Client: The target is the probable glycine cleavage system H protein from Sulfolobaceae.

Target sequence: MAEVYGFKFPEDLLYDAEKHVWAKLENGNVITLGITDLGQYMIGRIFAVEPKEIGAKINSRTPVFTLESAKWVGKFRFPVEGEVIDVNKELIDHPEKINEDPYNAWIVKIKVEKIPQNFKPFSEVKSYFEKEGERIAKR

Starting minibinder: EPESYHKVFREFLKNTGKGVDKFVESEEFKKLTAGVTYLTLEEKKEKFRKYLNGEVDHVALPPI

Predicted starting complex, target first:
Amino acid sequence: MAEVYGFKFPEDLLYDAEKHVWAKLENGNVITLGITDLGQYMIGRIFAVEPKEIGAKINSRTPVFTLESAKWVGKFRFPVEGEVIDVNKELIDHPEKINEDPYNAWIVKIKVEKIPQNFKPFSEVKSYFEKEGERIAKR
Amino acid sequence: EPESYHKVFREFLKNTGKGVDKFVESEEFKKLTAGVTYLTLEEKKEKFRKYLNGEVDHVALPPI
Repeated sequence: MAEVYGFKFPEDLLYDAEKHVWAKLENGNVITLGITDLGQYMIGRIFAVEPKEIGAKINSRTPVFTLESAKWVGKFRFPVEGEVIDVNKELIDHPEKINEDPYNAWIVKIKVEKIPQNFKPFSEVKSYFEKEGERIAKR
Repeated sequence: EPESYHKVFREFLKNTGKGVDKFVESEEFKKLTAGVTYLTLEEKKEKFRKYLNGEVDHVALPPI
């Protein structure tokens, strides 16, 4: 478990650093997606999560989930082609679990045609998270 | 509990058949954003127009 300015980053996950999204590679070309510890801090308390429905076909223009807080509204899309195969329905009624336990509060699972290249090991994106953490700490 | 911008927009589309430009001018949008007092209504309209049209992927609305 790595730490950057008190924010935790499991070293066995992949990261889309600019989107603050973690990915876990599962068997069968499945990726599991969620929000990083730093990402949930920056977004604030999340009151709405809307994942794409199970069975939806995904391409690079397809948002796979949206998040809403009092200070942030956004959609998340990735350079992938595939299909949504599972959604974490617990987050529909309890979206704040993303703030409380970000690395267990997975949002969607996608079966992909090939593993997307935007997700990098922590070692390759550590400097990005260090810059973000430093900026927040100086406020 | 705050209202979801996505849910309100979908309901607006269903009820009126109109798009983003009409939504950001609607009473529904004004009501939804009323609590954000440090931005002008025109600033809020422009941020959400870009977001809902897909020009940007998020809107930051820092609370006071």

Consultant: All structures and outcomes here are predictions, so experiments might show something different.

Client: The first trial puts arginine in place of Glu3, leucine in place of Lys44 and alanine in place of Pro62. Glu3 grazes target Phe47; the others have no lasting contact.

Consultant: It comes out ahead in the prediction and becomes the reference. Arg3 rests against target Phe47, and Ala62 against target Lys71. The added packing may help, but no mutation can be credited alone.

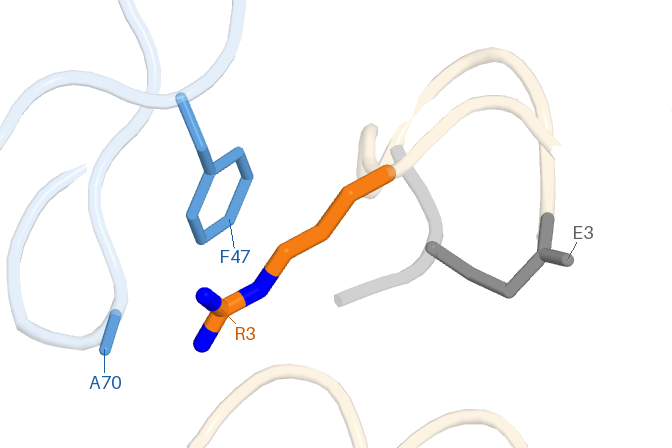
Arginine (orange) in place of Glu3 (gray), with target Phe47 and Ala70 (blue). In every panel, a dashed line is a polar contact in that particular model; the text follows the consensus of the predictions, so the two can differ.

Client: What about valine in place of Leu32, a helix residue touching target Phe47?

Consultant: Predicted affinity rises, and the valine is kept. It has no stable contact itself, but binder Pro2 now meets target Phe47, and the backbone of binder Tyr51 bonds to target Lys75. A smaller side chain may let the binder settle differently.

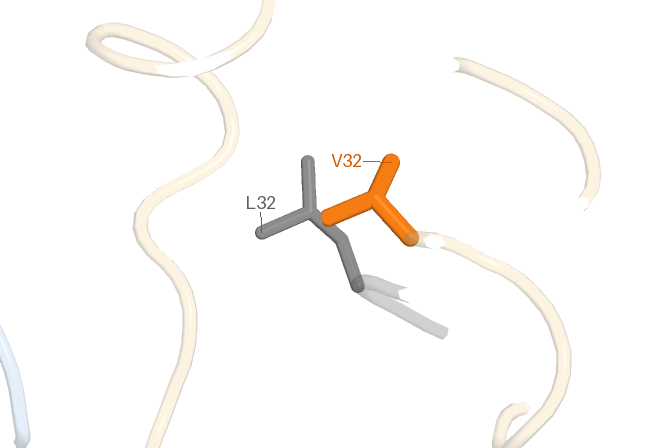
Valine in place of Leu32, with the old binder overlaid on the new pose and no target residue near enough to show.

Client: And threonine in place of Val59, whose strand backbone pairs with target Val73?

Consultant: It is predicted to bind far more weakly, with no reliable placement on the target. The two side chains are similar in shape, so the likely problem is a polar hydroxyl where the paired strands favor a nonpolar group.

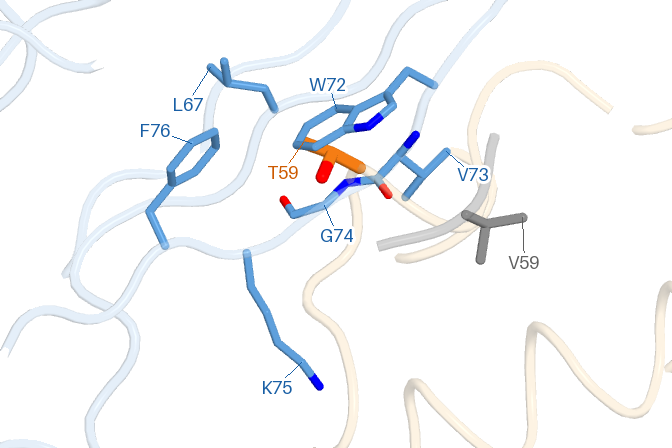
Threonine in place of Val59, overlaid on the earlier pose beside target Trp72, Val73 and Gly74.

Client: Next is leucine in place of Pro2, arginine in place of Tyr5, aspartate in place of Asn15 and histidine in place of Gly35. Pro2 touches target Phe47, Tyr5 touches target Glu68 and Val73, and the others lack steady partners.

Consultant: Predicted affinity is about unchanged, so the reference stays. Arg5 forms a salt bridge with target Glu68, while Leu2 and His35 reach target Ala70. The contacts don't explain why these additions bring no gain.

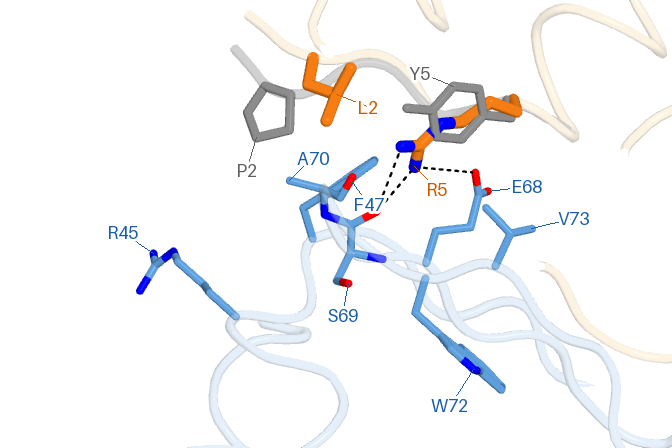
Arginine in place of Tyr5 and leucine in place of Pro2, with target Phe47, Glu68 and Ala70.

Client: How does glutamine in place of Asp57 fare? That loop aspartate pairs with the backbone of target Lys75 and forms a salt bridge with target Arg77.

Consultant: It comes out far behind in the prediction, without a dependable bound arrangement. Glutamine is longer and neutral, which suggests that a short acidic side chain matters beside these positive residues.

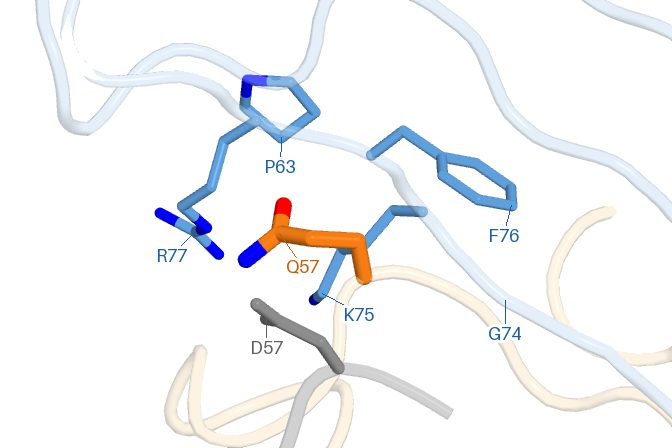
Glutamine in place of Asp57, overlaid on the earlier pose near target Lys75 and Arg77.

Client: Take methionine in place of Glu1, arginine in place of Leu13, valine in place of Thr33 and glutamate in place of Ala62. Only Ala62 has a consistent partner, target Lys71.

Consultant: The prediction is roughly level, and none is carried forward. Met1 reaches target Phe47, and Glu62 retains alanine's packing and backbone bond, perhaps leaving the interface much as it was.

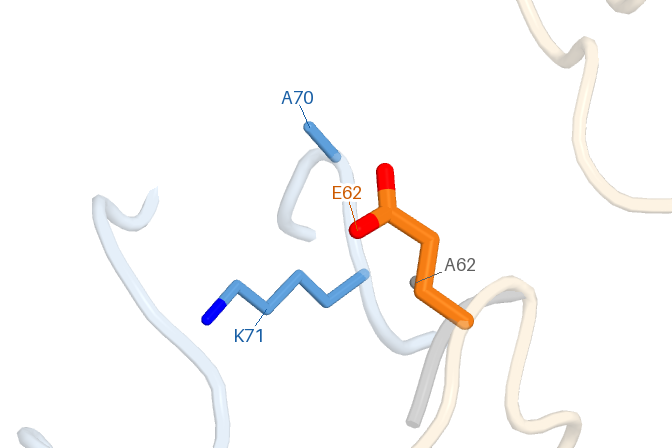
Glutamate in place of Ala62, with target Ala70 and Lys71.

Client: What of phenylalanine in place of Tyr5, valine in place of His58 and leucine in place of Ala60? On the target, the tyrosine touches Glu68 and Val73, the histidine meets Trp72, and the alanine brushes Lys71 and Trp72.

Consultant: It is predicted to bind about equally, leaving the reference unchanged. Phe5 loses tyrosine's packing but keeps its backbone hydrogen bond to target Glu68, and Val58 still meets target Trp72. The backbone may matter more than the ring at binder position 5.

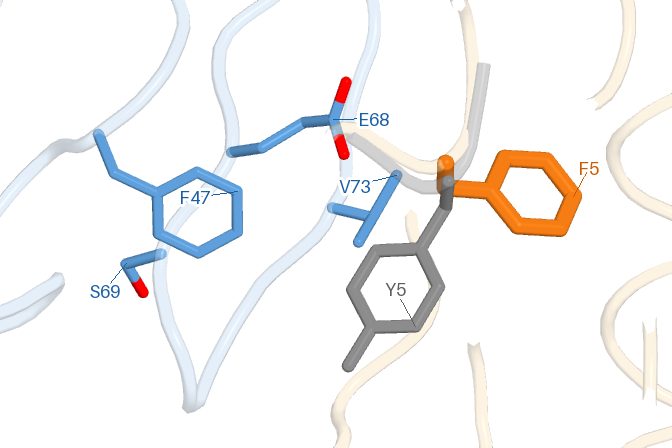
Phenylalanine in place of Tyr5, with target Phe47, Glu68 and Val73.

Client: Now lysine in place of His6, lysine in place of Ala60 and arginine in place of Leu61. His6 lies against target Thr66 and Glu68, Ala60 makes only glancing contact, and Leu61 sits on target Ala70 and Lys71.

Consultant: Predicted affinity falls sharply, and no convincing complex emerges. Positive charges near target Lys71 could be repelled, though losing His6 may also contribute.

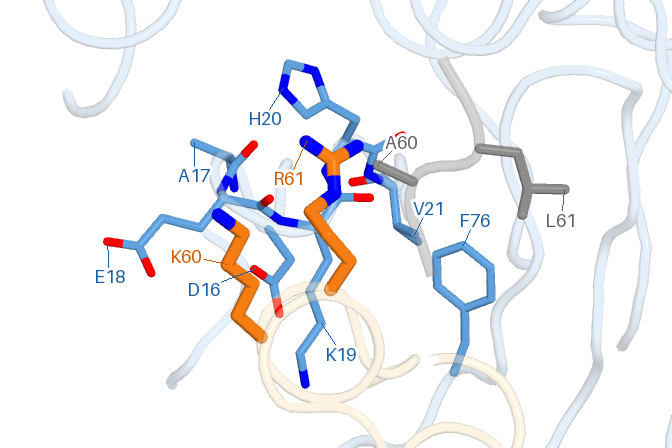
Arginine in place of Leu61 and lysine in place of Ala60, overlaid on the earlier pose with target Glu18, Lys19 and His20.

Client: Suppose we have glutamate in place of Asp57, arginine in place of Leu61 and tyrosine in place of Ala62. Asp57 holds target Lys75 and Arg77; the other two bond to the backbone of target Lys71.

Consultant: That is computed to be strongly unfavorable. Glu57 keeps the salt bridge and Arg61 its backbone bond, while Tyr62 loses that bond. The contacts hardly explain so large a drop, although Arg61 is shared with the previous trial.

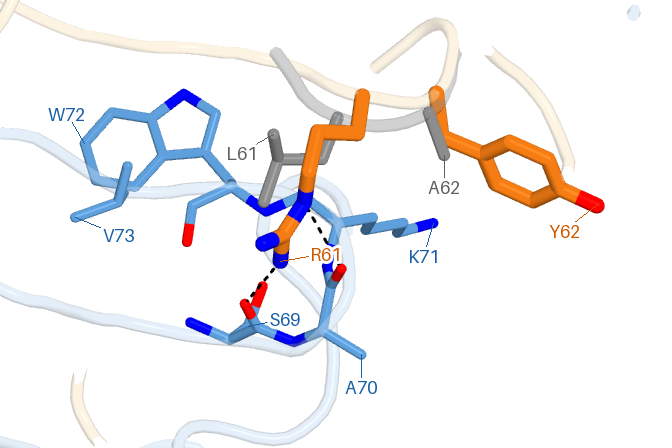
Arginine in place of Leu61 and tyrosine in place of Ala62, with target Ser69, Ala70 and Lys71.

Client: Consider aspartate in place of Lys7, arginine in place of Tyr51, proline in place of Ala62 and valine in place of Ile64. Lys7 skims target Glu50, Tyr51 covers target Val73 through Lys75, Ala62 bonds to target Lys71, and Ile64 touches target Met42 and Lys71.

Consultant: It is predicted to bind much worse, and its placement is uncertain. Proline cannot donate a backbone hydrogen bond, but the starting design tolerates it there. Trading Tyr51's ring for a positive charge near target Lys75 is another suspect.

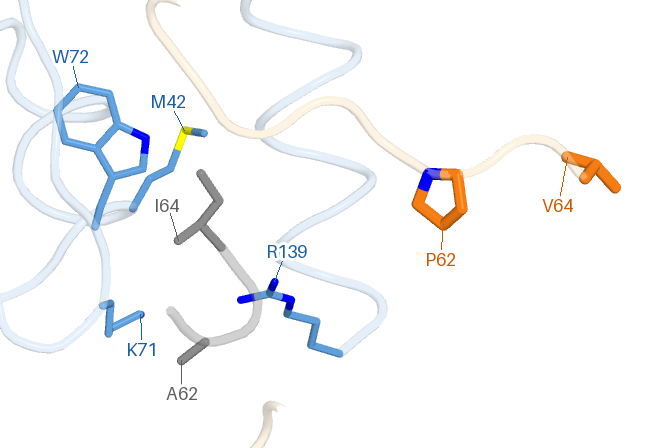
Valine in place of Ile64 and proline in place of Ala62, overlaid on the earlier pose near target Met42, Lys71 and Arg139.

Client: What happens with arginine in place of Glu1, isoleucine in place of Tyr5, histidine in place of Gly35 and isoleucine in place of Ala60? Only Tyr5 has substantial contacts, with target Glu68 and Val73.

Consultant: This is predicted to bind more tightly and becomes the reference. Arg1 lies against target Phe47 and Pro95, His35 meets target Ala70, and Ile5 keeps the backbone bond. Binder Phe48 now touches target Val73, while Ile60 stays peripheral. Broader packing may explain the gain, though His35 also appears in an earlier level result.

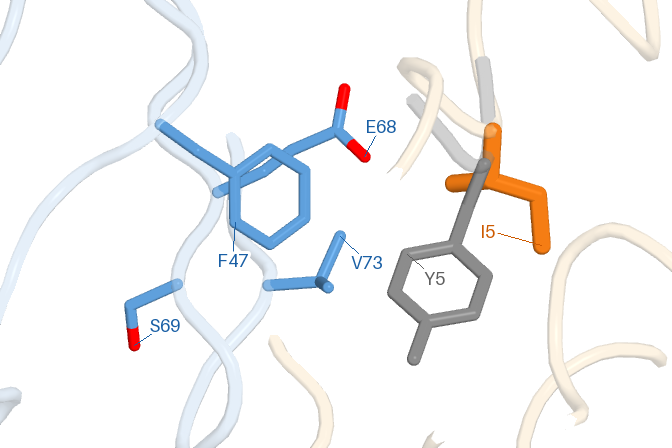
Isoleucine in place of Tyr5, with target Phe47, Glu68 and Val73.

Client: And glutamate in place of Tyr51, the helix residue covering target Val73, Gly74 and Lys75?

Consultant: Predicted affinity falls. Glu51 keeps a backbone bond to target Lys75 and adds a salt bridge, but the packing disappears. A charge pair apparently cannot replace a broad ring lying over the strand, where glycine leaves room.

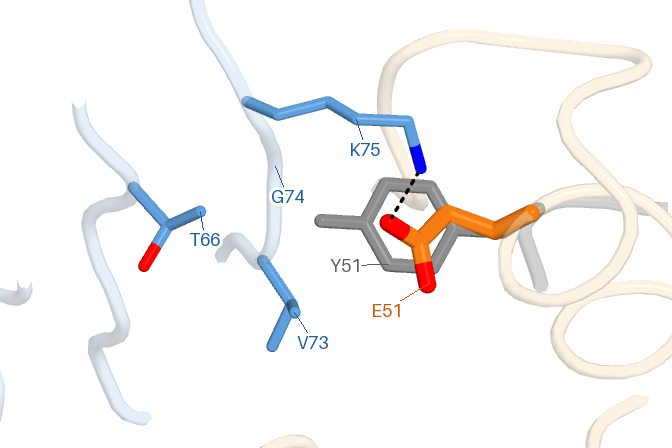
Glutamate in place of Tyr51, with target Val73, Gly74 and Lys75.

Client: How about aspartate in place of Ser4, valine in place of Ile5 and alanine in place of His58? The first two hydrogen-bond to target Glu68, and His58 touches target Trp72.

Consultant: The combination comes out behind in the prediction. Val5 and Ala58 retain those contacts, but Asp4 exchanges a hydrogen bond for a negative charge beside target Glu68. Repulsion is a plausible cause.

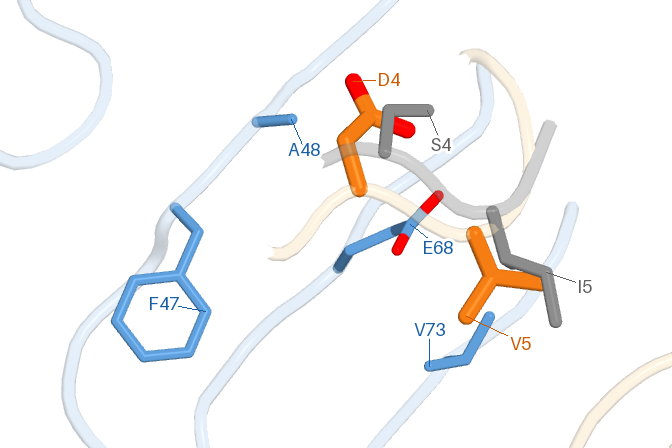
Aspartate in place of Ser4 and valine in place of Ile5, with target Phe47 and Glu68.

Client: Another trial has methionine in place of Arg1, aspartate in place of His6, glutamine in place of His58 and lysine in place of Ile60. Arg1 touches target Phe47 and Pro95, His6 target Thr66 and Glu68, and His58 target Trp72; Ile60 is marginal.

Consultant: It is computed to be unfavorable. Gln58 adds a hydrogen bond to target Trp72, but Met1 misses target Pro95, and Asp6 puts an acid beside target Glu68. Like charges may again be responsible.

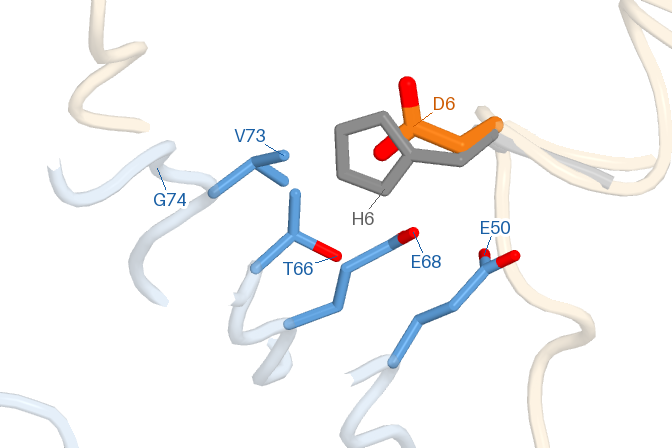
Aspartate in place of His6, with target Glu50, Thr66 and Glu68.

Client: What about tryptophan in place of Arg3, arginine in place of His35, tryptophan in place of Asp57 and tyrosine in place of Val59? Arg3 brushes target Phe47 and Glu68, His35 meets target Ala70, and the other two pair with target Lys75 and Val73.

Consultant: Predicted affinity falls steeply, with no trustworthy bound structure. Binder positions 57 and 59 are each sensitive to a single mutation, so bulky rings there probably disturb the strand pairing.

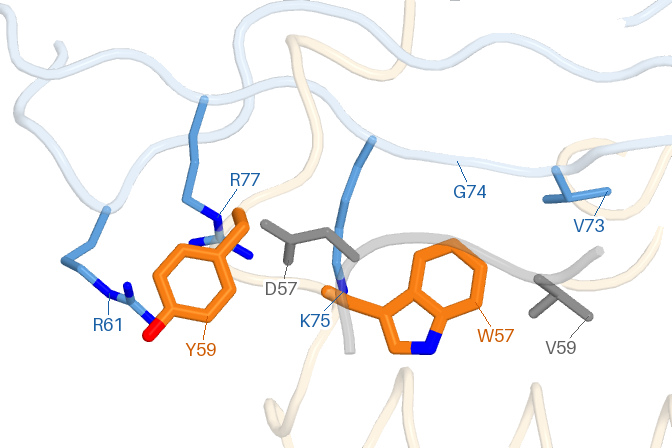
Tryptophan in place of Asp57 and tyrosine in place of Val59, overlaid on the earlier pose near target Val73, Lys75 and Arg77.

Client: Take lysine in place of Ser4, histidine in place of Arg10 and methionine in place of His58. Ser4 bonds to target Glu68, Arg10 forms a salt bridge with target Glu50, and His58 meets target Trp72.

Consultant: This variant is predicted to bind worse. Lys4 lies on target Phe47 and Ala48 instead of pairing with the glutamate, His10 finds no steady partner, and Met58 preserves the packing. The lost polar links likely matter.

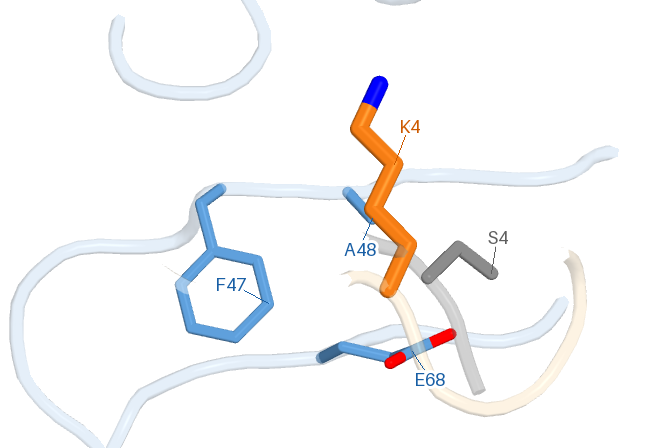
Lysine in place of Ser4, with target Phe47, Ala48 and Glu68.

Client: And tryptophan in place of Arg1, aspartate in place of Ser4 and isoleucine in place of Asp57? Their target partners include Phe47, Glu68 and Arg77, respectively.

Consultant: In the prediction it comes out far behind, and its position is unresolved. It probably combines two liabilities: an acid near target Glu68 and no acid for target Arg77.

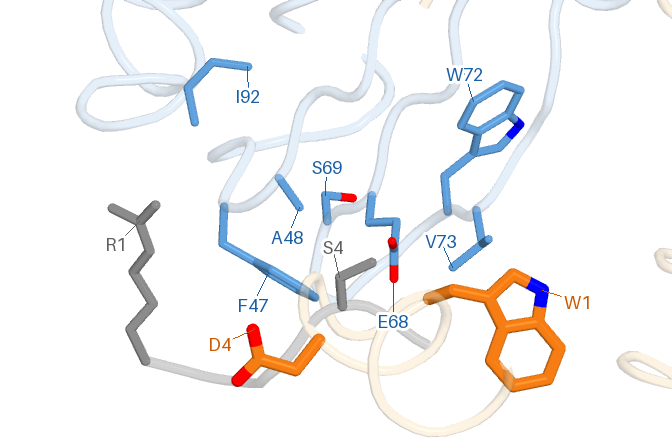
Tryptophan in place of Arg1 and aspartate in place of Ser4, overlaid on the earlier pose near target Phe47 and Glu68.

Client: What of lysine in place of Arg10, leucine in place of Val59 and arginine in place of Ile64? Arg10 pairs with target Glu50, and Val59 with target Val73. Ile64 touches target Met42 and Lys71, its backbone bonding to target Arg135 and Arg139.

Consultant: It is predicted to bind more weakly. Lys10 and Leu59 keep their pairings, but Arg64 loses target Lys71 and Arg135. A positive side chain may suit that basic neighborhood poorly, though this trial doesn't isolate it.

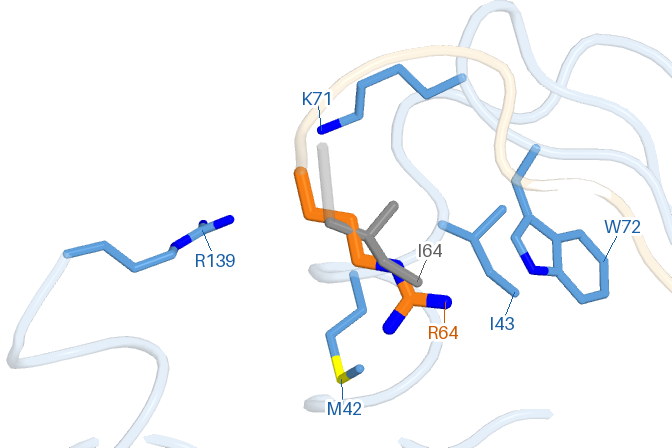
Arginine in place of Ile64, with target Met42, Lys71 and Arg139.

Client: Which design is best overall?

Consultant: The reference that introduces Arg1, Ile5, His35 and Ile60, retaining Arg3, Val32, Leu44 and Ala62. It is predicted to bind far better than the start, with a confidently modelled interface.

Its sequence: RPRSIHKVFREFLKNTGKGVDKFVESEEFKKVTAHVTYLTLEELKEKFRKYLNGEVDHVILAPI

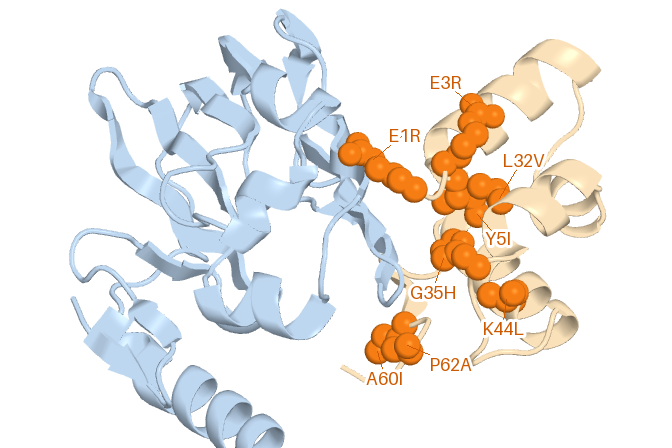
The final complex, with the target pale blue, the binder pale orange and side chains differing from the start as orange spheres.

Client: So what does this target want from a binder?

Consultant: The predictions favor backbone pairing along target Lys71 to Lys75, supplied by binder residues 57, 59, 61 and 62. Single mutations give the clearest support for a short acid at binder position 57 facing target Arg77, nonpolar valine at 59, an aromatic ring at 51 and the smaller valine at 32.

Combined mutations suggest, less firmly, keeping Ser4 and His6 for target Glu68, a positive residue at binder position 10 for target Glu50, hydrophobic residues at binder positions 61 and 64, and packing around target Phe47 and Ala70. Binder positions 5 and 58 appear more tolerant. The predictions disfavor acids beside target Glu68, added positive charge near target Lys71, and giving up the binder's Tyr51 packing for a salt bridge.